The target is a phage protein, and the surface the binder covers combines stretches of helix (including His42, Ser90, Glu91, His93, Asp94 and Arg97), strand (His77, Gly78, Cys81, Tyr82 and Glu83) and loop (Leu64, Leu66, Tyr85 and Tyr88). It offers greasy, aromatic and charged patches side by side. The binder is an 81-residue minibinder whose two helices, joined by a loop, supply the residues discussed here.

Target sequence: MEQITLTKEELKEIIAKEVREAINGKKPISSGSIFNKVRISHNDFDEINKKFAYTERLRGADNLGLGHPLSLKKYQHGIGCYENYKAYASEIHDHIRKLTLSAFGVTLNSDLKESEYDEASRMYDMLKNFYLYRYQKRIETLSIEDFE

Starting binder sequence: GIKKLIKAIKKKIKYLKKKLKKLKKKVKYYDKKLWKVQNGDNDKLKAKLRKKFHKYVHEYYKTYFLIRYLEKLLKKLEAAQ

Every structure and every outcome below comes from computation; nothing has been measured. For the starting design, the modelling finds no placement on the target that can be trusted.

What happens when two tyrosines on the binder's helix 2 change together, tyrosine 61 to histidine and tyrosine 64 to arginine?

Result: The modelled interface improves, and both mutations are carried forward. The binder now has a usable predicted pose. In it, His61 rests against the target's His77, Glu83 and Tyr85 and hydrogen-bonds to Tyr85, while Arg64 forms a salt bridge with Glu83. A positive side chain facing a negative one probably helps, though the old tyrosines have no reliable contacts to compare.

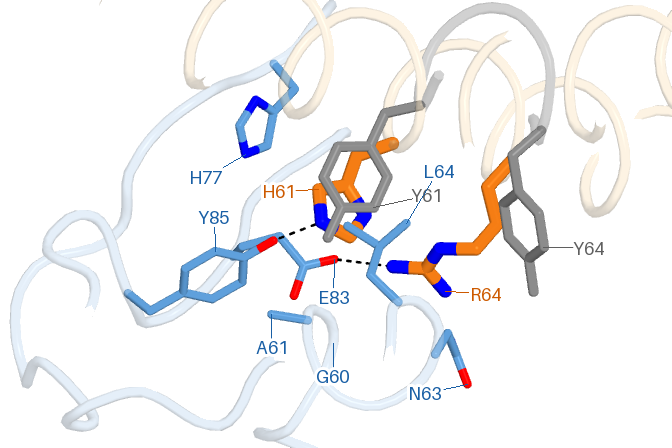
Tyrosine 61 to histidine and tyrosine 64 to arginine, near target residues Glu83, Tyr85 and His77, with the old side chains in gray, the new ones in orange and the target's residues in blue. Here and below, any dashes link polar atoms that lie close in one sampled model; a bond that most other predictions lack is treated as absent in the text.

Can the best design so far take three mutations at once: tryptophan 35 to asparagine on helix 1, asparagine 39 to leucine in the loop, and tyrosine 60 to valine on helix 2?

Result: The predicted loss is large, and the best design so far stays as it was. Before the trial, the binder's Trp35 lies against the target's Arg39 and Ser41, Asn39 hydrogen-bonds to Asn36, Arg39 and His93, and Tyr60 covers Leu64. Afterwards no reliable pose remains. Leucine cannot replace the side-chain hydrogen bonds of Asn39, which may contribute, but the three mutations cannot be separated.

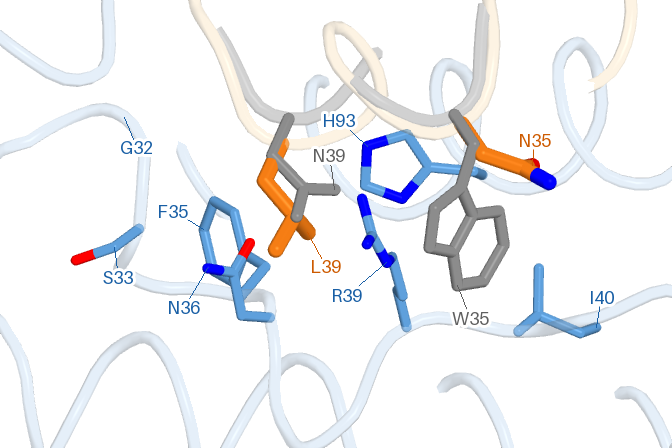
Asparagine 39 to leucine and tryptophan 35 to asparagine, laid onto the earlier design's pose, near target residues Arg39, Asn36 and His93.

On helix 2, what do phenylalanine 53 to tyrosine and tyrosine 60 to lysine do together?

Result: The pair is predicted to destabilize the complex severely, and it is not kept. In the best design so far, the binder's Phe53 sits against the target's Leu66 and Tyr88, and Tyr60 against Leu64. The variant has no dependable pose, so its new contacts cannot be read. A charged lysine is likely a poor partner for greasy Leu64, although the trial does not isolate it.

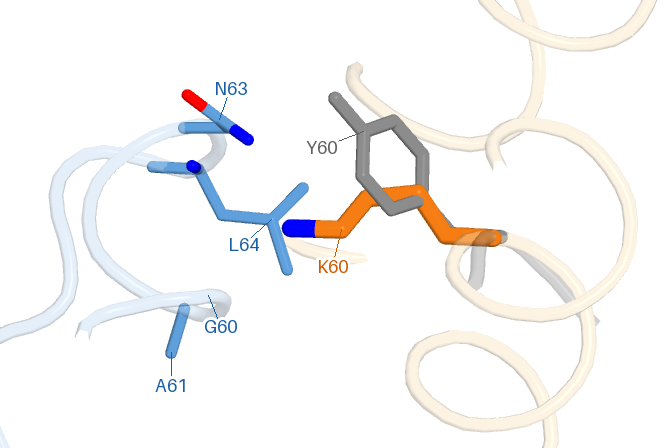
Tyrosine 60 to lysine, laid onto the earlier design's pose, near target residues Leu64, Asn63 and Gly60.

How does the interface respond to two serines, with tryptophan 35 to serine on helix 1 and histidine 61 to serine on helix 2?

Result: The predicted effect is negative, and the best design so far is unchanged. Trp35 had covered the target's Arg39 and Ser41, and His61 had touched His77, Glu83 and Tyr85 while hydrogen-bonding to Tyr85. No trustworthy contacts replace them. Serine is much smaller than either residue, so lost coverage is a plausible cause, with the blame impossible to divide.

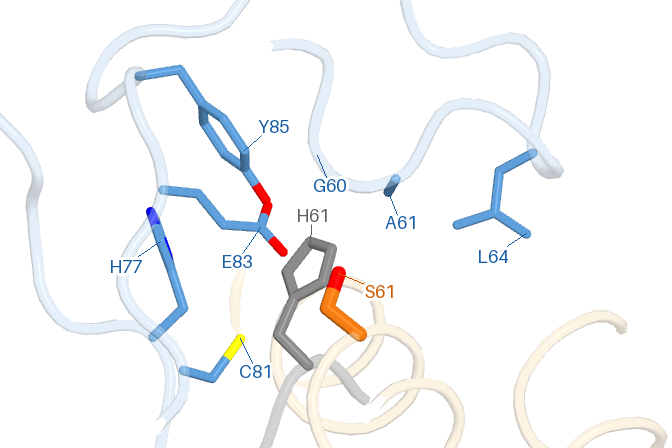
Histidine 61 to serine, near target residues His77, Glu83 and Tyr85.

What if helix 2 gains one charge of each sign, through histidine 54 to glutamate and phenylalanine 65 to lysine?

Result: The modelled interface deteriorates, and neither mutation is kept. The binder's His54 had lain against the target's Tyr88 and hydrogen-bonded to Glu91; Glu54 keeps only a faint touch on Tyr88. Lys65 still rests on Cys81 and adds a hydrogen bond to the backbone of Gly80, but Arg64 loses its salt bridge with Glu83. Putting a negative glutamate near the target's own Glu91 probably does not help.

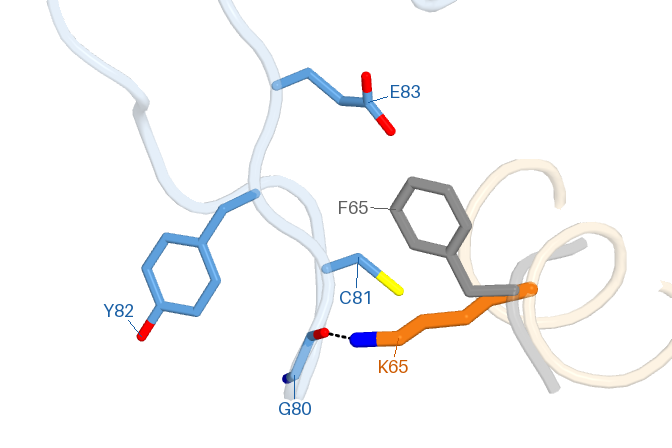
Phenylalanine 65 to lysine, near target residues Cys81, Gly80 and Glu83.

What follows from glutamine 38 to alanine at the end of helix 1, asparagine 39 to aspartate in the loop, and phenylalanine 65 to tyrosine on helix 2?

Result: The three together are predicted to stabilize the complex, and all become part of the best design so far. Ala38 gives up glutamine's contacts with the target's Ser90 and His93, but its backbone hydrogen-bonds to Arg97. Asp39 now touches Arg97 and hydrogen-bonds to His93 and Asn109. Tyr65 stays against Cys81 and adds hydrogen bonds to Glu83 and to the backbone of Tyr82. The added polar group on Tyr65 may explain part of the gain, even though some contacts from Trp35 and Asp41 disappear.

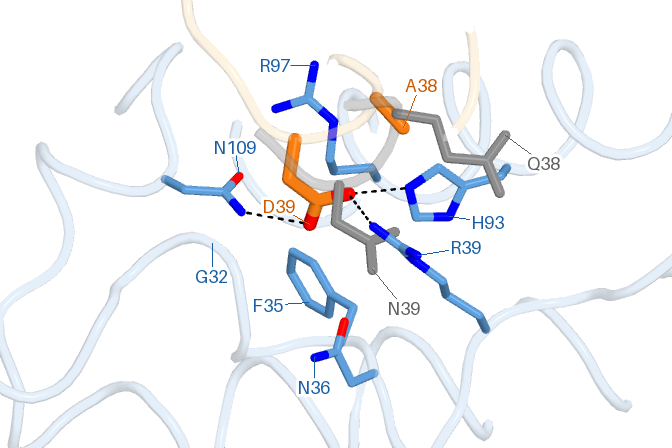
Asparagine 39 to aspartate and glutamine 38 to alanine, near target residues Arg97, His93 and Asn109.

Does helix 2 accept histidine 54 to tyrosine together with arginine 64 to asparagine?

Result: The trial ends in a predicted loss, so the best design so far stands. Tyr54 looks well placed: it keeps the hydrogen bond to the target's Glu91, adds one to the backbone of Lys86, and rests against Tyr88. Asn64, however, holds no steady contact where Arg64 had paired with Glu83, and Tyr65 loses its hydrogen bonds to Tyr82 and Glu83. Neutral asparagine cannot restore the lost charge pairing, a likely part of the problem.

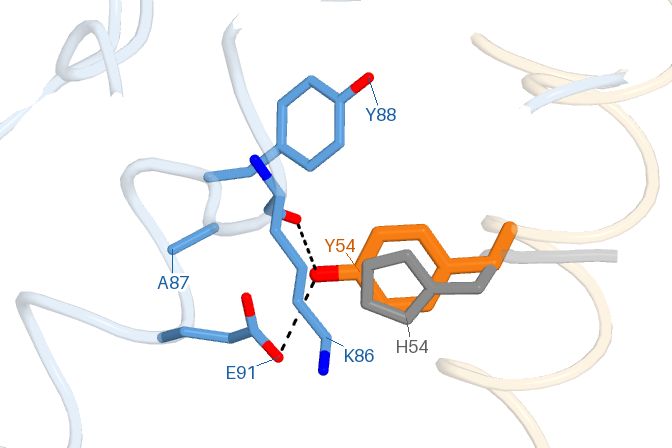
Histidine 54 to tyrosine, near target residues Tyr88, Glu91 and Lys86.

What becomes of two charged positions under aspartate 31 to tyrosine on helix 1 and arginine 50 to asparagine on helix 2?

Result: The predicted effect is negative, and both mutations are dropped. Tyr31 still touches the target's His42 and Leu66 but no longer hydrogen-bonds to His42. Asn50 keeps a hydrogen bond to Glu91 without arginine's salt bridge. Removing two charges from the binder plausibly weakens these polar contacts, though Asp39 also loses its contacts with Arg97 and Asn109.

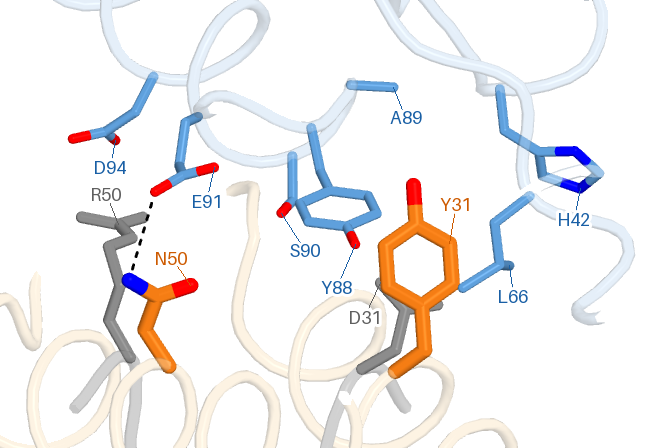
Aspartate 31 to tyrosine and arginine 50 to asparagine, near target residues His42, Leu66 and Glu91.

How does a greasier helix 2 fare, with histidine 61 to leucine and arginine 64 to phenylalanine, alongside lysine 28 to histidine on helix 1?

Result: The modelled interface deteriorates, leaving the best design so far in place. His28 does gain contact with the target's Leu66 and a hydrogen bond to the backbone of Leu64. On the other helix, Leu61 touches the target's Ala61 and Glu83 but loses the hydrogen bond to Tyr85, and Phe64 rests on Ala61 instead of pairing with Glu83. Nonpolar side chains seem a poor exchange beside a charged glutamate.

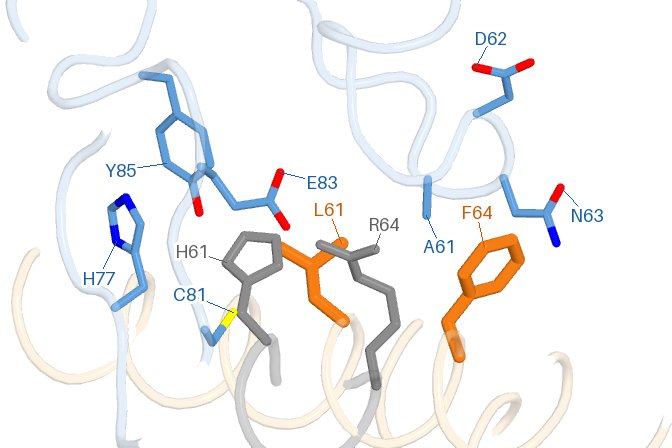
Histidine 61 to leucine and arginine 64 to phenylalanine, near target residues Glu83, Tyr85 and Ala61.

Is a longer acid tolerated at position 31 of helix 1, aspartate 31 to glutamate, when arginine 64 on helix 2 also goes to valine?

Result: The pair is predicted to destabilize the complex and is not carried forward. Glu31 keeps the hydrogen bond to the target's His42 but loses contact with Leu66. Val64 touches Ala61 and cannot form the salt bridge with Glu83. The binder's His61 also shifts its contacts away from His77, Glu83 and Tyr85. The missing positive charge at 64 is a reasonable suspect, not a proven one.

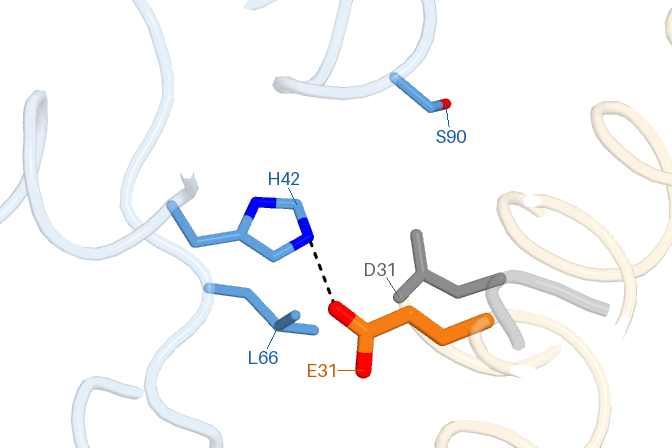
Aspartate 31 to glutamate, near target residues His42 and Leu66.

What do three helix 2 mutations do in concert: lysine 46 to serine, phenylalanine 53 to tryptophan, and tyrosine 60 to phenylalanine?

Result: There is a predicted loss, and the best design so far does not change. Trp53 keeps phenylalanine's contacts with the target's Leu66 and Tyr88 and adds His68, while Phe60 still covers Leu64. Ser46 gives up a salt bridge with Asp94, and Asp39 in the loop loses its contacts with His93, Arg97 and Asn109. The contacts do not show which mutation is responsible.

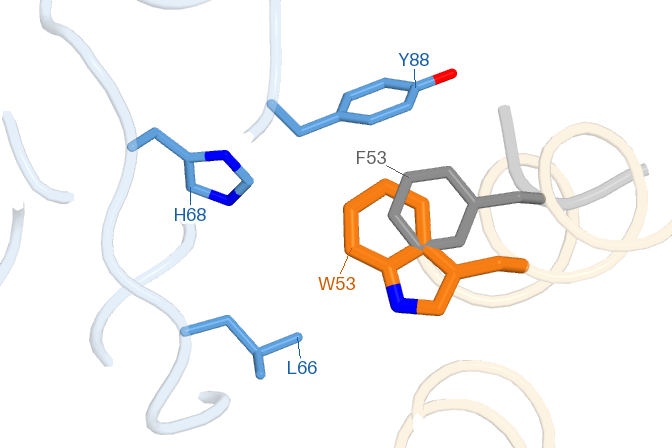
Phenylalanine 53 to tryptophan, near target residues Leu66, Tyr88 and His68.

What is the combined effect of aspartate 43 to arginine, tyrosine 60 to glutamate and histidine 61 to alanine, all on helix 2?

Result: The modelled interface deteriorates badly, and all three mutations are rejected. Position 43 has little contact with the target before or after. Glu60 trades tyrosine's contact with the target's Leu64 for a slight touch on Asp62, and Ala61 loses both the contact with His77 and the hydrogen bond to Tyr85. Swapping an aromatic ring for a negative charge beside Leu64 is probably unfavorable, but it shares the trial with two other mutations.

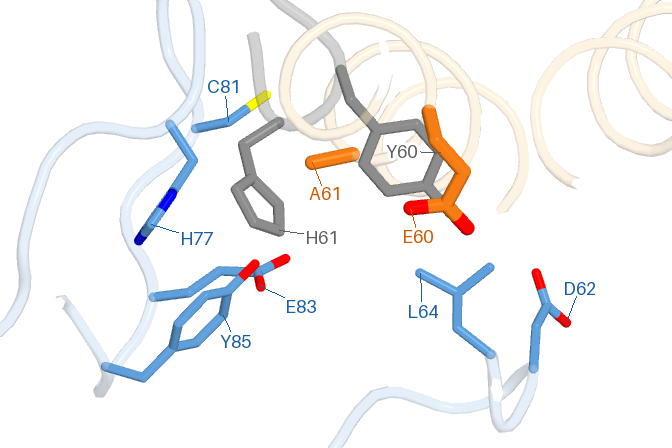
Histidine 61 to alanine and tyrosine 60 to glutamate, near target residues Leu64, Tyr85 and His77.

What happens on helix 1 with lysine 12 to glycine and leucine 34 to valine?

Result: The predicted effect is positive, and the best design so far now includes both mutations. Position 12 makes no steady contact with the target in either version, and residue 34 only grazes Ser90 in both. Elsewhere, Lys24 gains a hydrogen bond to the backbone of Asn63, while Val57 and Arg64 each lose a minor contact. These contacts do not explain the gain.

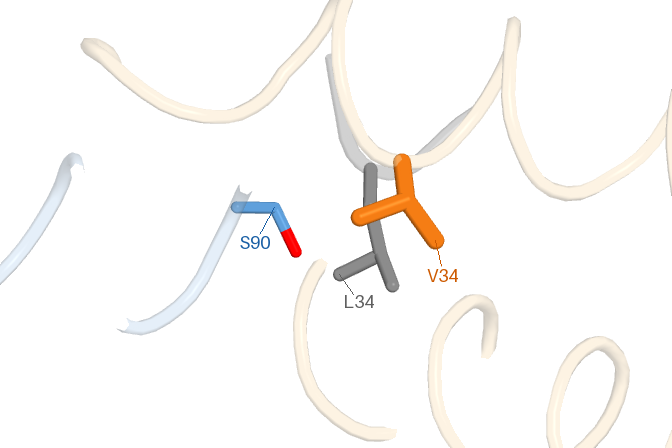
Leucine 34 to valine, near target residue Ser90.

Do three lysines matter: lysine 28 to glutamine and lysine 32 to glycine on helix 1, and lysine 46 to phenylalanine on helix 2?

Result: The prediction is essentially unchanged, so the mutations are not adopted. Residue 28 touches the target's Leu64 only lightly either way, and residue 32 touches nothing steadily. Lys46 had sat near Arg97, an unhelpful pairing of like charges; Phe46 instead rests against Ser90 and Asp94. Any benefit from removing that repulsion does not show in the overall result.

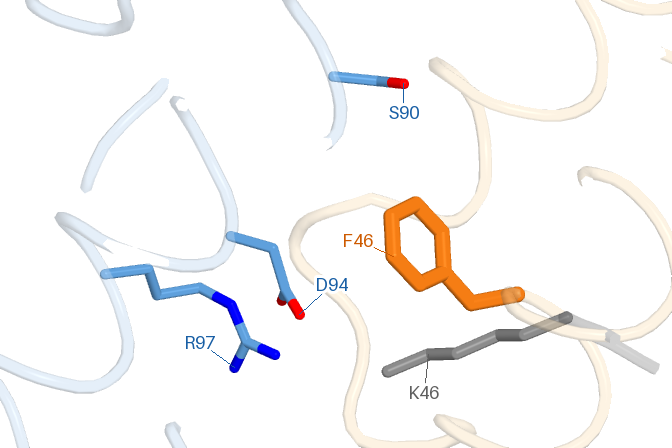
Lysine 46 to phenylalanine, near target residues Ser90, Asp94 and Arg97.

How does the binder take alanine 38 to valine on helix 1, aspartate 41 to proline in the loop, and phenylalanine 53 to tyrosine on helix 2?

Result: The trio is predicted to destabilize the complex, and the best design so far is retained. Val38 rests on the target's His93 and hydrogen-bonds to Arg97 through its backbone. Tyr53 keeps the contacts with Leu66 and Tyr88. Pro41 loosens the contact with Leu108, and Trp35 loses its hydrogen bond to His42. Those changes may contribute, but the contacts do not settle the cause.

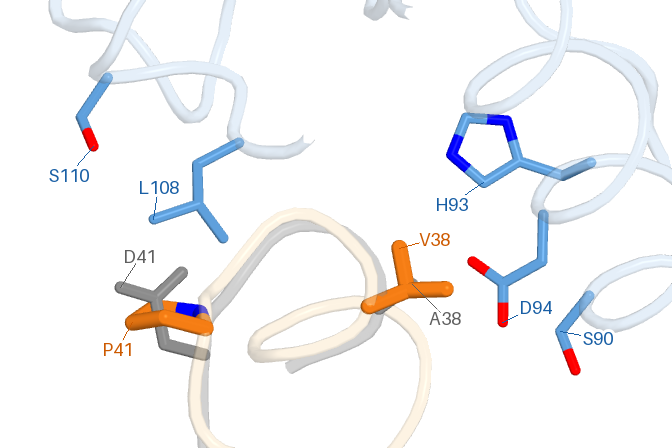
Alanine 38 to valine and aspartate 41 to proline, near target residues His93 and Leu108.

What comes of lysine 24 to valine and lysine 36 to alanine on helix 1, with asparagine 42 to aspartate in the loop?

Result: The modelled interface improves, and the three mutations join the best design so far. Val24 loses lysine's hydrogen bond to the backbone of the target's Asn63 but keeps its contact with Leu64. Residues 36 and 42 have no steady contact with the target before or after. A nonpolar valine suits greasy Leu64, which may account for some of the gain; the other two mutations cannot be ruled out.

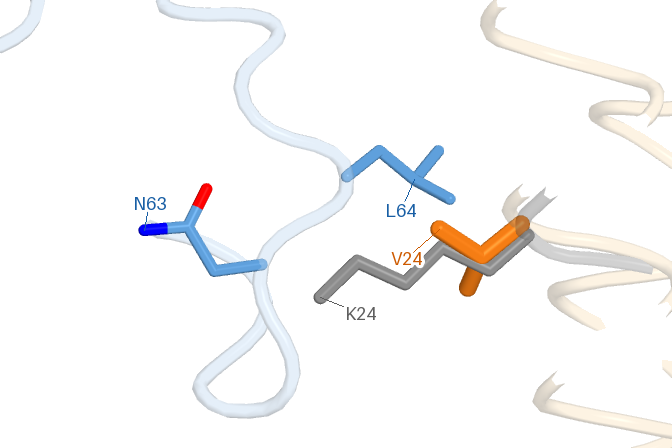
Lysine 24 to valine, near target residues Leu64 and Asn63.

Can the loop and helix 2 both give up a charge, through aspartate 39 to glycine and arginine 64 to tyrosine?

Result: This pair brings a large predicted loss and goes no further. Gly39 has no side chain to touch the target's Arg97 or hydrogen-bond to His93; only a backbone hydrogen bond to Asn109 remains. Tyr64 leans on Ala61 rather than pairing with Glu83. Asp41 picks up a salt bridge with Arg97, but this evidently does not compensate. Losing charged contacts at both sites is the likeliest reading.

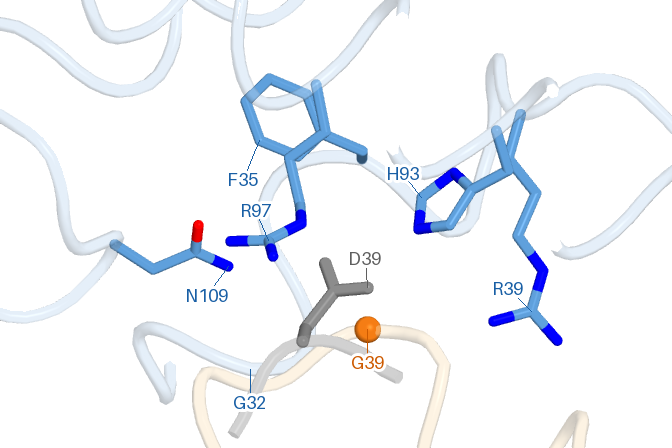
Aspartate 39 to glycine, near target residues Arg97, His93 and Asn109.

What do valine 57 to methionine, lysine 62 to leucine and arginine 64 to lysine do to helix 2?

Result: The predicted effect is negative, and the best design so far keeps its original residues at all three positions. Met57 makes fuller contact with the target's Leu64 and Tyr88, and Leu62 still rests on Cys81. Lys64, though positive like arginine, only brushes Gly60 and Asn63 and forms no salt bridge with Glu83. That missing pairing may matter more than the added greasy contact, although the mutations were tested together.

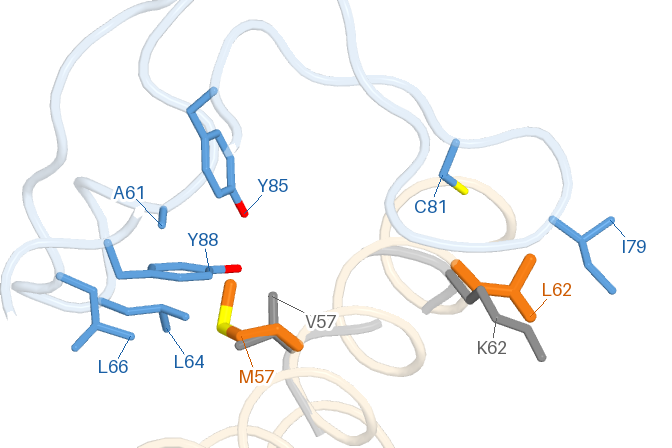
Valine 57 to methionine and lysine 62 to leucine, near target residues Leu64, Tyr88 and Cys81.

Which design comes out on top? It is the one formed by the four sets of mutations carried forward: histidine 61 and arginine 64; alanine 38, aspartate 39 and tyrosine 65; glycine 12 and valine 34; then valine 24, alanine 36 and aspartate 42. It is predicted to be far better than the start, with a confident modelled interface.

Final binder sequence: GIKKLIKAIKKGIKYLKKKLKKLVKKVKYYDKKVWAVADGDDDKLKAKLRKKFHKYVHEYHKTRYLIRYLEKLLKKLEAAQ

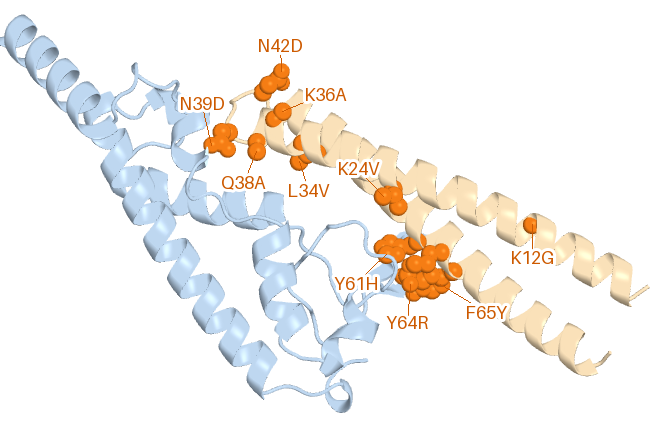
The whole final complex, with the target in pale blue, the binder in pale orange, and the side chains that differ from the start shown as orange spheres.

What, then, does this target want from a binder? Every trial combined mutations, so these are preferences the predictions favor, not isolated effects.

Opposite the target's Glu83, they favor arginine at binder position 64. Asparagine, phenylalanine, valine, tyrosine and lysine all lose the salt bridge there, each in a losing combination. Next to it, histidine 61 reaches His77, Glu83 and Tyr85; serine, leucine and alanine all appear in losing trials. Tyrosine 65 adds hydrogen bonding beside Cys81.

Around Leu64 and Leu66, the predictions favor nonpolar or aromatic cover: valine 24, valine 27, phenylalanine 53 and tyrosine 60. Lysine, glutamate or valine at 60 comes with large losses. Phenylalanine at 60 keeps the contact, yet its trial also loses. The preference at 53 is less certain, because tyrosine and tryptophan can hold the same contacts.

Near His93, Arg97 and Asn109, aspartate 39 is favored, while leucine or glycine there accompanies large losses. Tryptophan 35 gives broad cover on helix 1, and small replacements fare poorly. Aspartate 31 suits His42, and histidine 54 suits Tyr88; the alternatives tried at each belong to losing sets.

The patterns to avoid are a charge against Leu64, a negative side chain near Glu91, and the loss of arginine's partnership with Glu83. Position 46 looks more forgiving, since phenylalanine there came with no predicted change. The gain that arrived with glycine 12 and valine 34 remains unexplained by contacts, a reminder that the visible interface does not account for everything.